Interviewer: The target is ribosomal silencing factor RsfS: MPASTKSRHLAQLAAEAALDKLATDVTLIDVSSRFPLADMFVIASAANHRQVKAVCEGIEKALSAEGVKPLNREGQSDSHWILLDYEEIVVHVQLAEDRDYYSIERLWKDCPIEVVNG

The starting nanobody, numbered sequentially, is: QVQLQESGGGLVQPGGSLRLSCAASGFTLEDASMSWVRQAPEKGLEWVSTIRSRSGSTYYKDSVKGRFTVSRDNAKNTLYLQMNSLKPEDAAQYYCARLRISRFTETDLGIDLRGQGTQVTVSS

Designer: All structures and binding effects here are predictions and may be mistaken.

Interviewer: What does S to P at binder position 53 do?

Designer: S53, in CDR2, hydrogen-bonds to target E87. The change is predicted to be highly beneficial, and this variant becomes the parent. Proline rests against target L71 and E87 as the binder shifts, exchanging some contacts elsewhere. Its ring may both supply packing and stiffen the loop.

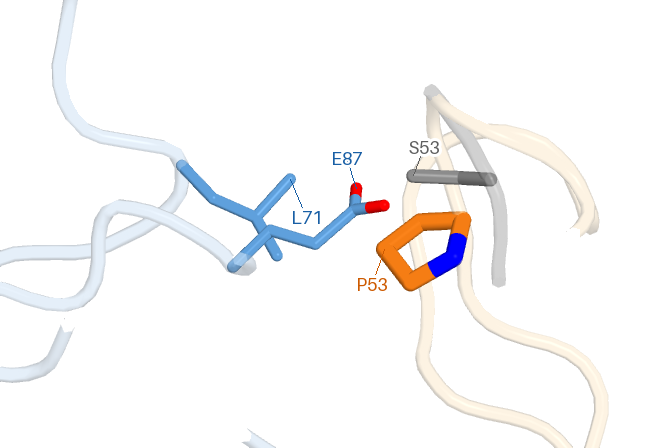
S to P at 53 beside target L71 and E87, with the old side chain gray, the new orange and target residues blue. The close-ups each come from a single predicted structure, whose polar contacts are dashed; the description keeps to bonds found in a majority of the models.

Interviewer: And D to E at position 31 with I to Y at 101?

Designer: D31 in CDR1 grazes target L71, while I101 in CDR3 sits against target F35, L37 and V90. The pair scores far below the parent. E31 still grazes L71, and tyrosine trades L37 for target F41 and L83. It may be too bulky for this hydrophobic patch, though neither change is isolated.

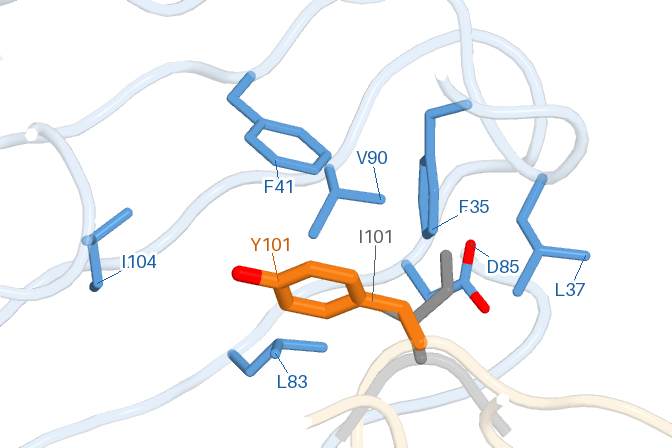
I to Y at 101 among target F35, L37, F41, L83 and V90.

Interviewer: What about E to S at position 30 with F to I at 104?

Designer: E30 in CDR1 has no lasting contact, and F104 in CDR3 touches target F35, L107 and W108. This round is predicted to be helpful, and both changes stay. Binder S30 remains unengaged, I104 keeps only target F35, and binder S102 now meets target W81. A smaller side chain may let CDR3 settle differently, but removing the charge at 30 could also matter.

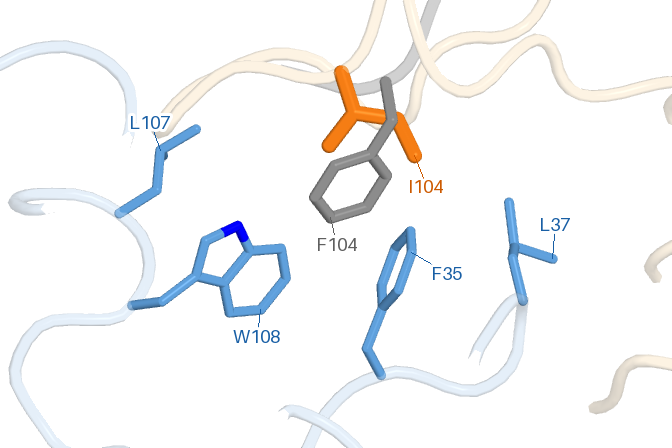
F to I at 104 near target F35, L107 and W108.

Interviewer: Next, T to D at position 50 with P to L at 53?

Designer: In CDR2, T50 lies against target P36 and L37, and P53 against target L71 and E87. The variant scores far below the parent, with no reliable binding arrangement predicted. A charge beside nonpolar residues, the loss of proline's rigidity, or both could be responsible.

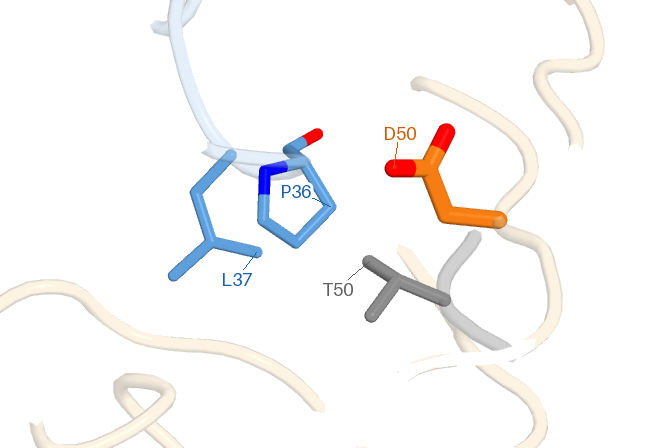
T to D at 50 beside target P36 and L37.

Interviewer: How about R to G at position 54 with Y to W at 59?

Designer: Both are in CDR2. R54 hydrogen-bonds to the backbone of target K69 and P70, leans on L71, and bonds to E87 through its own backbone. Y59 touches target P36. The pair is predicted to be very harmful and leaves the binder's placement uncertain. This round cannot separate the two effects.

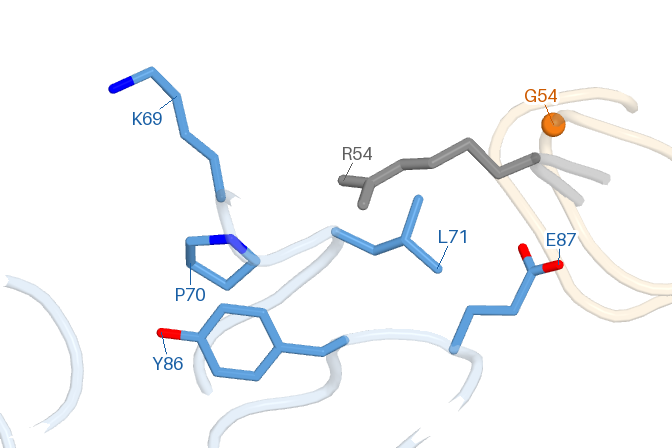
R to G at 54, overlaid on the parent's pose, near target K69, P70, L71 and E87.

Interviewer: And T to I at position 50 with R to Y at 52?

Designer: T50 contacts target P36 and L37. R52, also in CDR2, forms a salt bridge with target D39, hydrogen-bonds to the backbone of P36 and A38, and touches E87. This is expected to be a much weaker binder, with no dependable model of the complex. Tyrosine cannot reproduce arginine's charged network, although isoleucine may contribute too.

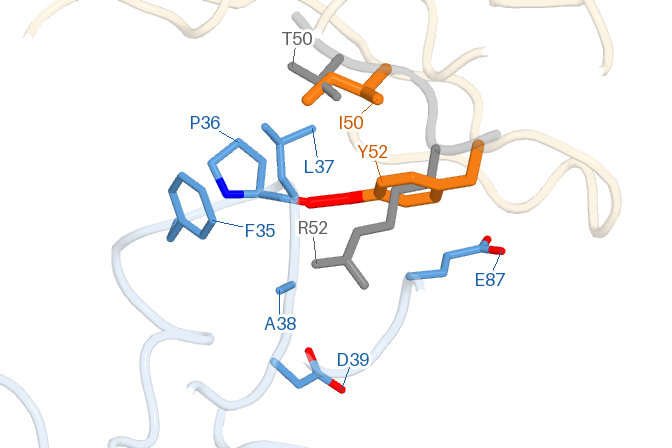
R to Y at 52 and T to I at 50 near target P36, L37, A38 and D39.

Interviewer: What follows from I to L at position 101 with S to N at 102?

Designer: I101 meets target F35, L37 and V90, while S102 hydrogen-bonds to target E74 and touches W81. The round is predicted to be deleterious. Leucine loses V90, asparagine only brushes target E74 and L83, and binder I104 leaves F35. New polar contacts from binder R103 apparently fail to offset the looser fit.

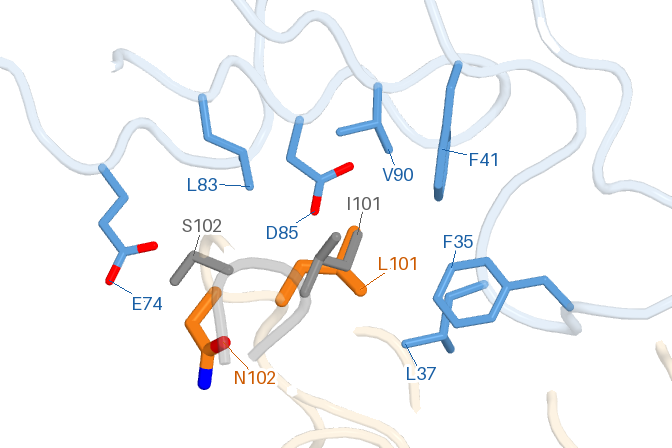
I to L at 101 and S to N at 102 near target F35, L37, E74 and V90.

Interviewer: What about R to G at position 54 alone?

Designer: R54 engages target K69, P70, L71 and E87. Its replacement scores far below the parent, without a trustworthy placement, so this change suffices without tryptophan at 59. Glycine probably costs both the side-chain contacts and some loop rigidity.

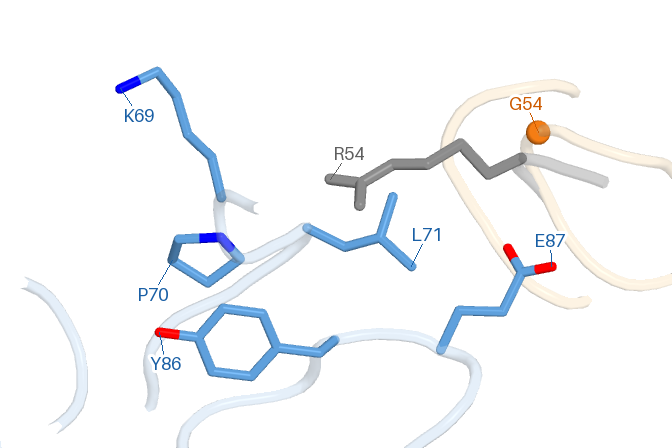
R to G at 54, laid onto the parent's pose, beside target K69, P70, L71 and E87.

Interviewer: And I to V at position 101 with T to D at 107?

Designer: I101 contacts target F35, L37 and V90, while binder T107 in CDR3 has no steady partner. The pair is predicted to be neutral, so the parent stays. Valine keeps those contacts and adds target F41, D107 stays unengaged, and binder S102 loses target W81. Valine's similar branching probably preserves the fit.

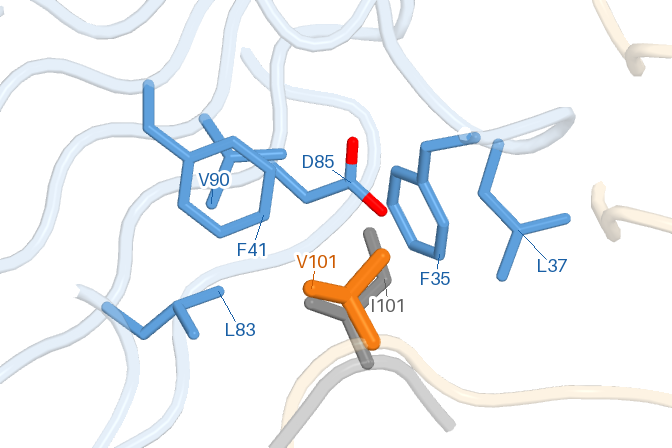
I to V at 101 among target F35, L37, F41 and V90.

Interviewer: Next, R to T at position 52 with P to N at 53?

Designer: R52 grips the target loop around D39, and P53 rests on target L71 and E87. The combination is predicted to be strongly deleterious, and no convincing complex emerges. Threonine is short and uncharged, and asparagine is more flexible than proline, so either could undermine CDR2.

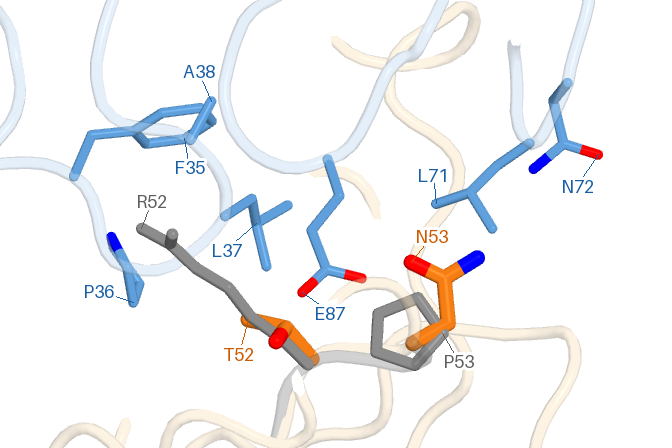
R to T at 52 and P to N at 53, overlaid on the parent's pose, near target P36, A38, L71 and E87.

Interviewer: What does I to G at position 101 do?

Designer: I101 covers target F35, L37 and V90. The variant is expected to be a far weaker binder and cannot be placed reliably. Glycine has no side chain to cover that hydrophobic patch, which suggests this packing is an anchor.

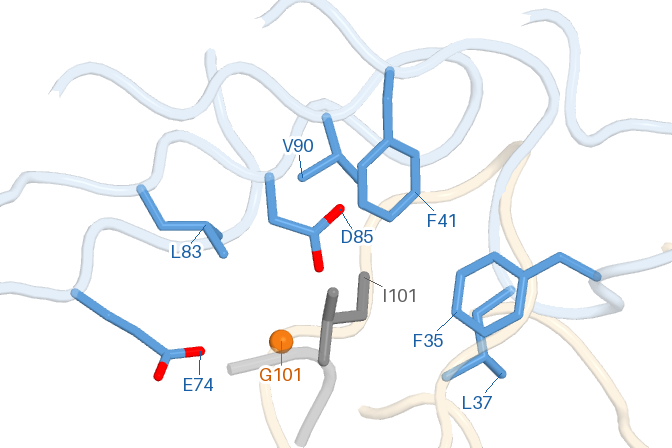
I to G at 101, laid onto the parent's pose, among target F35, L37 and V90.

Interviewer: And D to N at position 31 with S to N at 33?

Designer: In CDR1, D31 now has no stable contact, and S33 just reaches target L37. The pair scores above the parent and is carried forward. N31 grazes target L71, while N33 presses against L37 and hydrogen-bonds to target D85. The longer reach at 33 is a plausible reason, though removing the charge at 31 may also help.

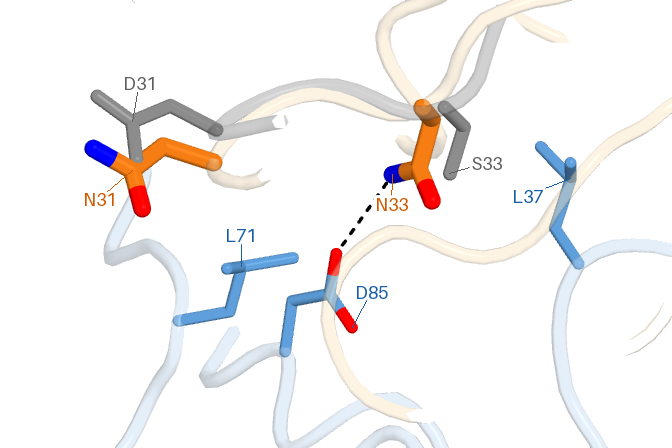
S to N at 33 and D to N at 31 near target L37, L71 and D85.

Interviewer: How about T to L at position 50 with I to D at 101?

Designer: T50 touches target P36 and L37, and I101 now meets target L37, D85 and V90. The round is predicted to be very harmful, leaving no credible arrangement. Aspartate would bring negative charge near D85 and nonpolar residues, while leucine might crowd P36.

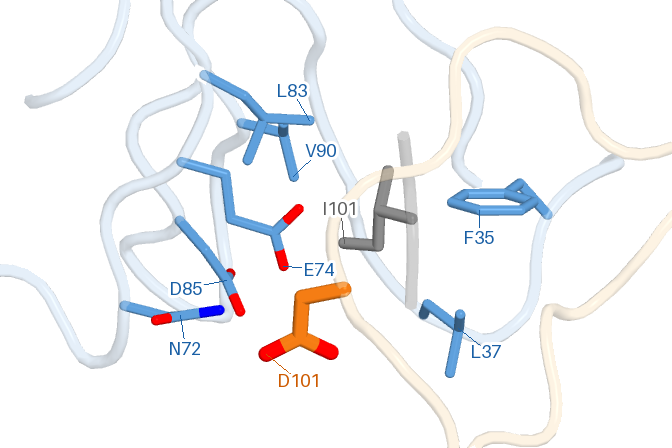
I to D at 101 among target L37, D85 and V90.

Interviewer: And R to W at position 100 with T to Y at 105?

Designer: In CDR3, R100 lies against target E74, and T105 skims target L107. The variant scores below the parent. Tryptophan touches target N72 and E74, and tyrosine contacts target L83, H92, I104 and L107, hydrogen-bonding to H92. Binder E106 loses L107, but the largely richer contacts do not explain the decline.

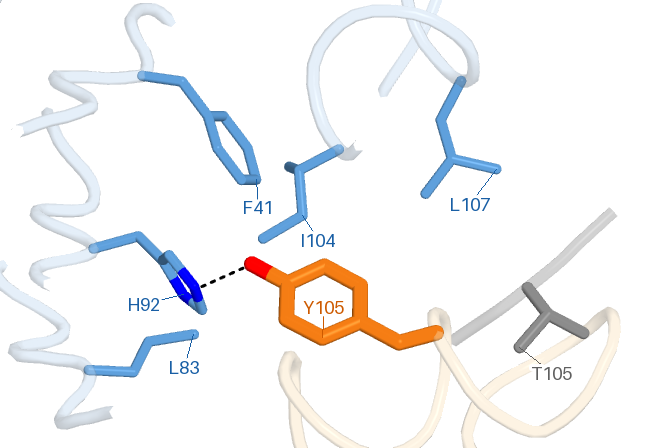
T to Y at 105 near target L83, H92, I104 and L107.

Interviewer: What about R to G at position 54 with I to R at 101?

Designer: R54 holds the target backbone at K69 and P70, and I101 sits on target L37, D85 and V90. This is expected to be a much weaker binder, with its placement unresolved. Glycine at 54 already scores very poorly alone, so the effect of arginine at 101 is unclear.

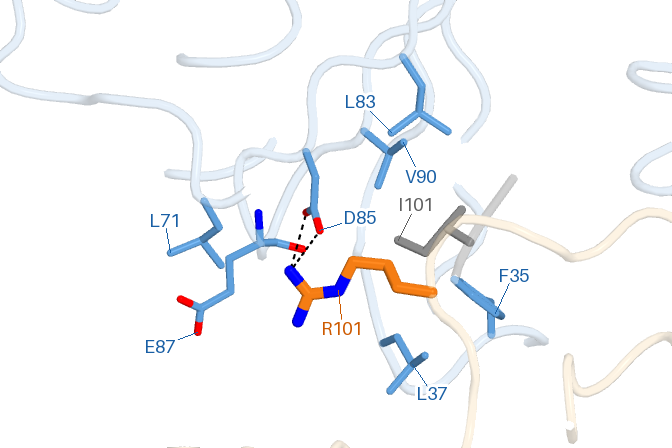
I to R at 101 near target L37, D85 and V90.

Interviewer: Next, P to K at position 53 with R to K at 100?

Designer: P53 contacts target L71 and E87, and R100 contacts target E74. The pair scores far below the parent. K53 keeps only L71, K100 merely brushes target L37 and E74, and the binder shifts, losing hydrogen bonds to target D85 and P70. Losing proline may reshape CDR2, but K100 could share the blame.

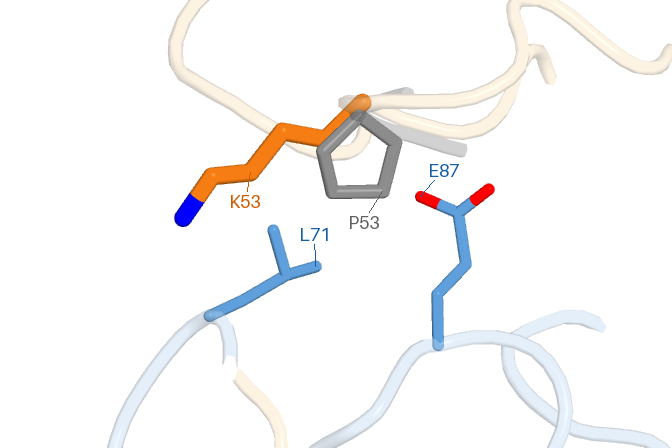
P to K at 53 beside target L71 and E87.

Interviewer: What does N to V at position 31 do?

Designer: N31 lightly touches target L71. The change is predicted to be harmless but brings no gain, and the parent stays. Valine touches L71 just as lightly, though binder R54 loses its bond to target P70. Such a peripheral position probably accepts either chemistry.

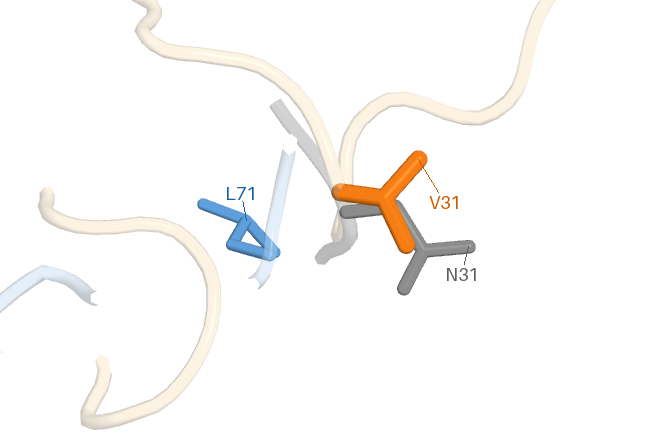
N to V at 31 beside target L71.

Interviewer: And S to K at position 55?

Designer: S55 in CDR2 hydrogen-bonds to target E87 through both backbone and side chain. The change is predicted to be strongly deleterious. Lysine lies against target L71 instead, and the binder shifts: its R52 finds new partners, while its T50 and R52 lose contacts with target P36. Despite its complementary charge, lysine is probably too long to replace serine beside E87.

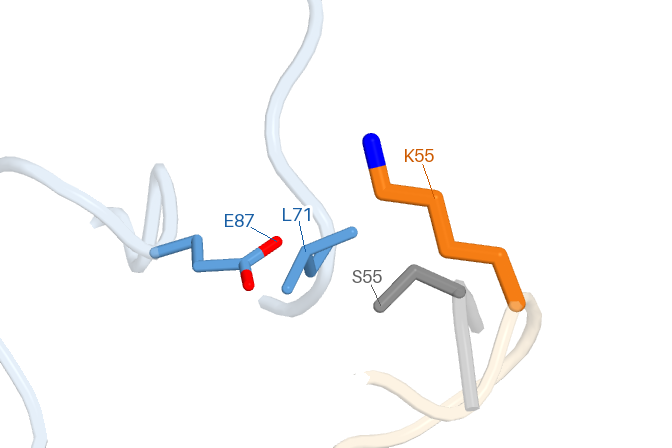
S to K at 55 near target L71 and E87, with the parent laid onto the new pose.

Interviewer: Which design ranks highest overall?

Designer: The one carrying S30, N31, N33, P53 and I104 scores far above the start and has a confidently predicted interface: QVQLQESGGGLVQPGGSLRLSCAASGFTLSNANMSWVRQAPEKGLEWVSTIRPRSGSTYYKDSVKGRFTVSRDNAKNTLYLQMNSLKPEDAAQYYCARLRISRITETDLGIDLRGQGTQVTVSS

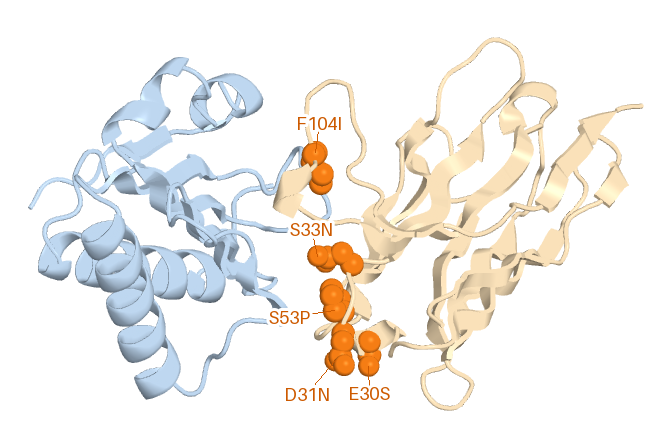
The whole final complex, with the target pale blue, the binder pale orange and side chains that differ from the start as orange spheres.

Interviewer: What does this target want from a binder?

Designer: The predictions favor a closely fitted CDR2: arginine at 52 for target D39 and the nearby backbone, proline at 53 against target L71 and E87, arginine at 54 for the target backbone at K69 and P70, and a small hydrogen-bonding serine at 55 for E87. Binder W47, T50 and Y59 surround target P36.

They also favor a compact, branched hydrophobic residue at 101, isoleucine or apparently valine, over target L37 and V90. Asparagine at 33 bonding to target D85, serine at 102 bonding to target E74, and isoleucine at 104 against target F35 look useful, though that evidence comes from paired changes. Position 31 appears more tolerant.

They disfavor glycine at 54 or 101 and lysine at 55. Paired changes also caution against replacing binder T50, R52 or P53, putting an aromatic ring or a charge at 101, and adding bulk at 100 and 105 merely to gain contacts.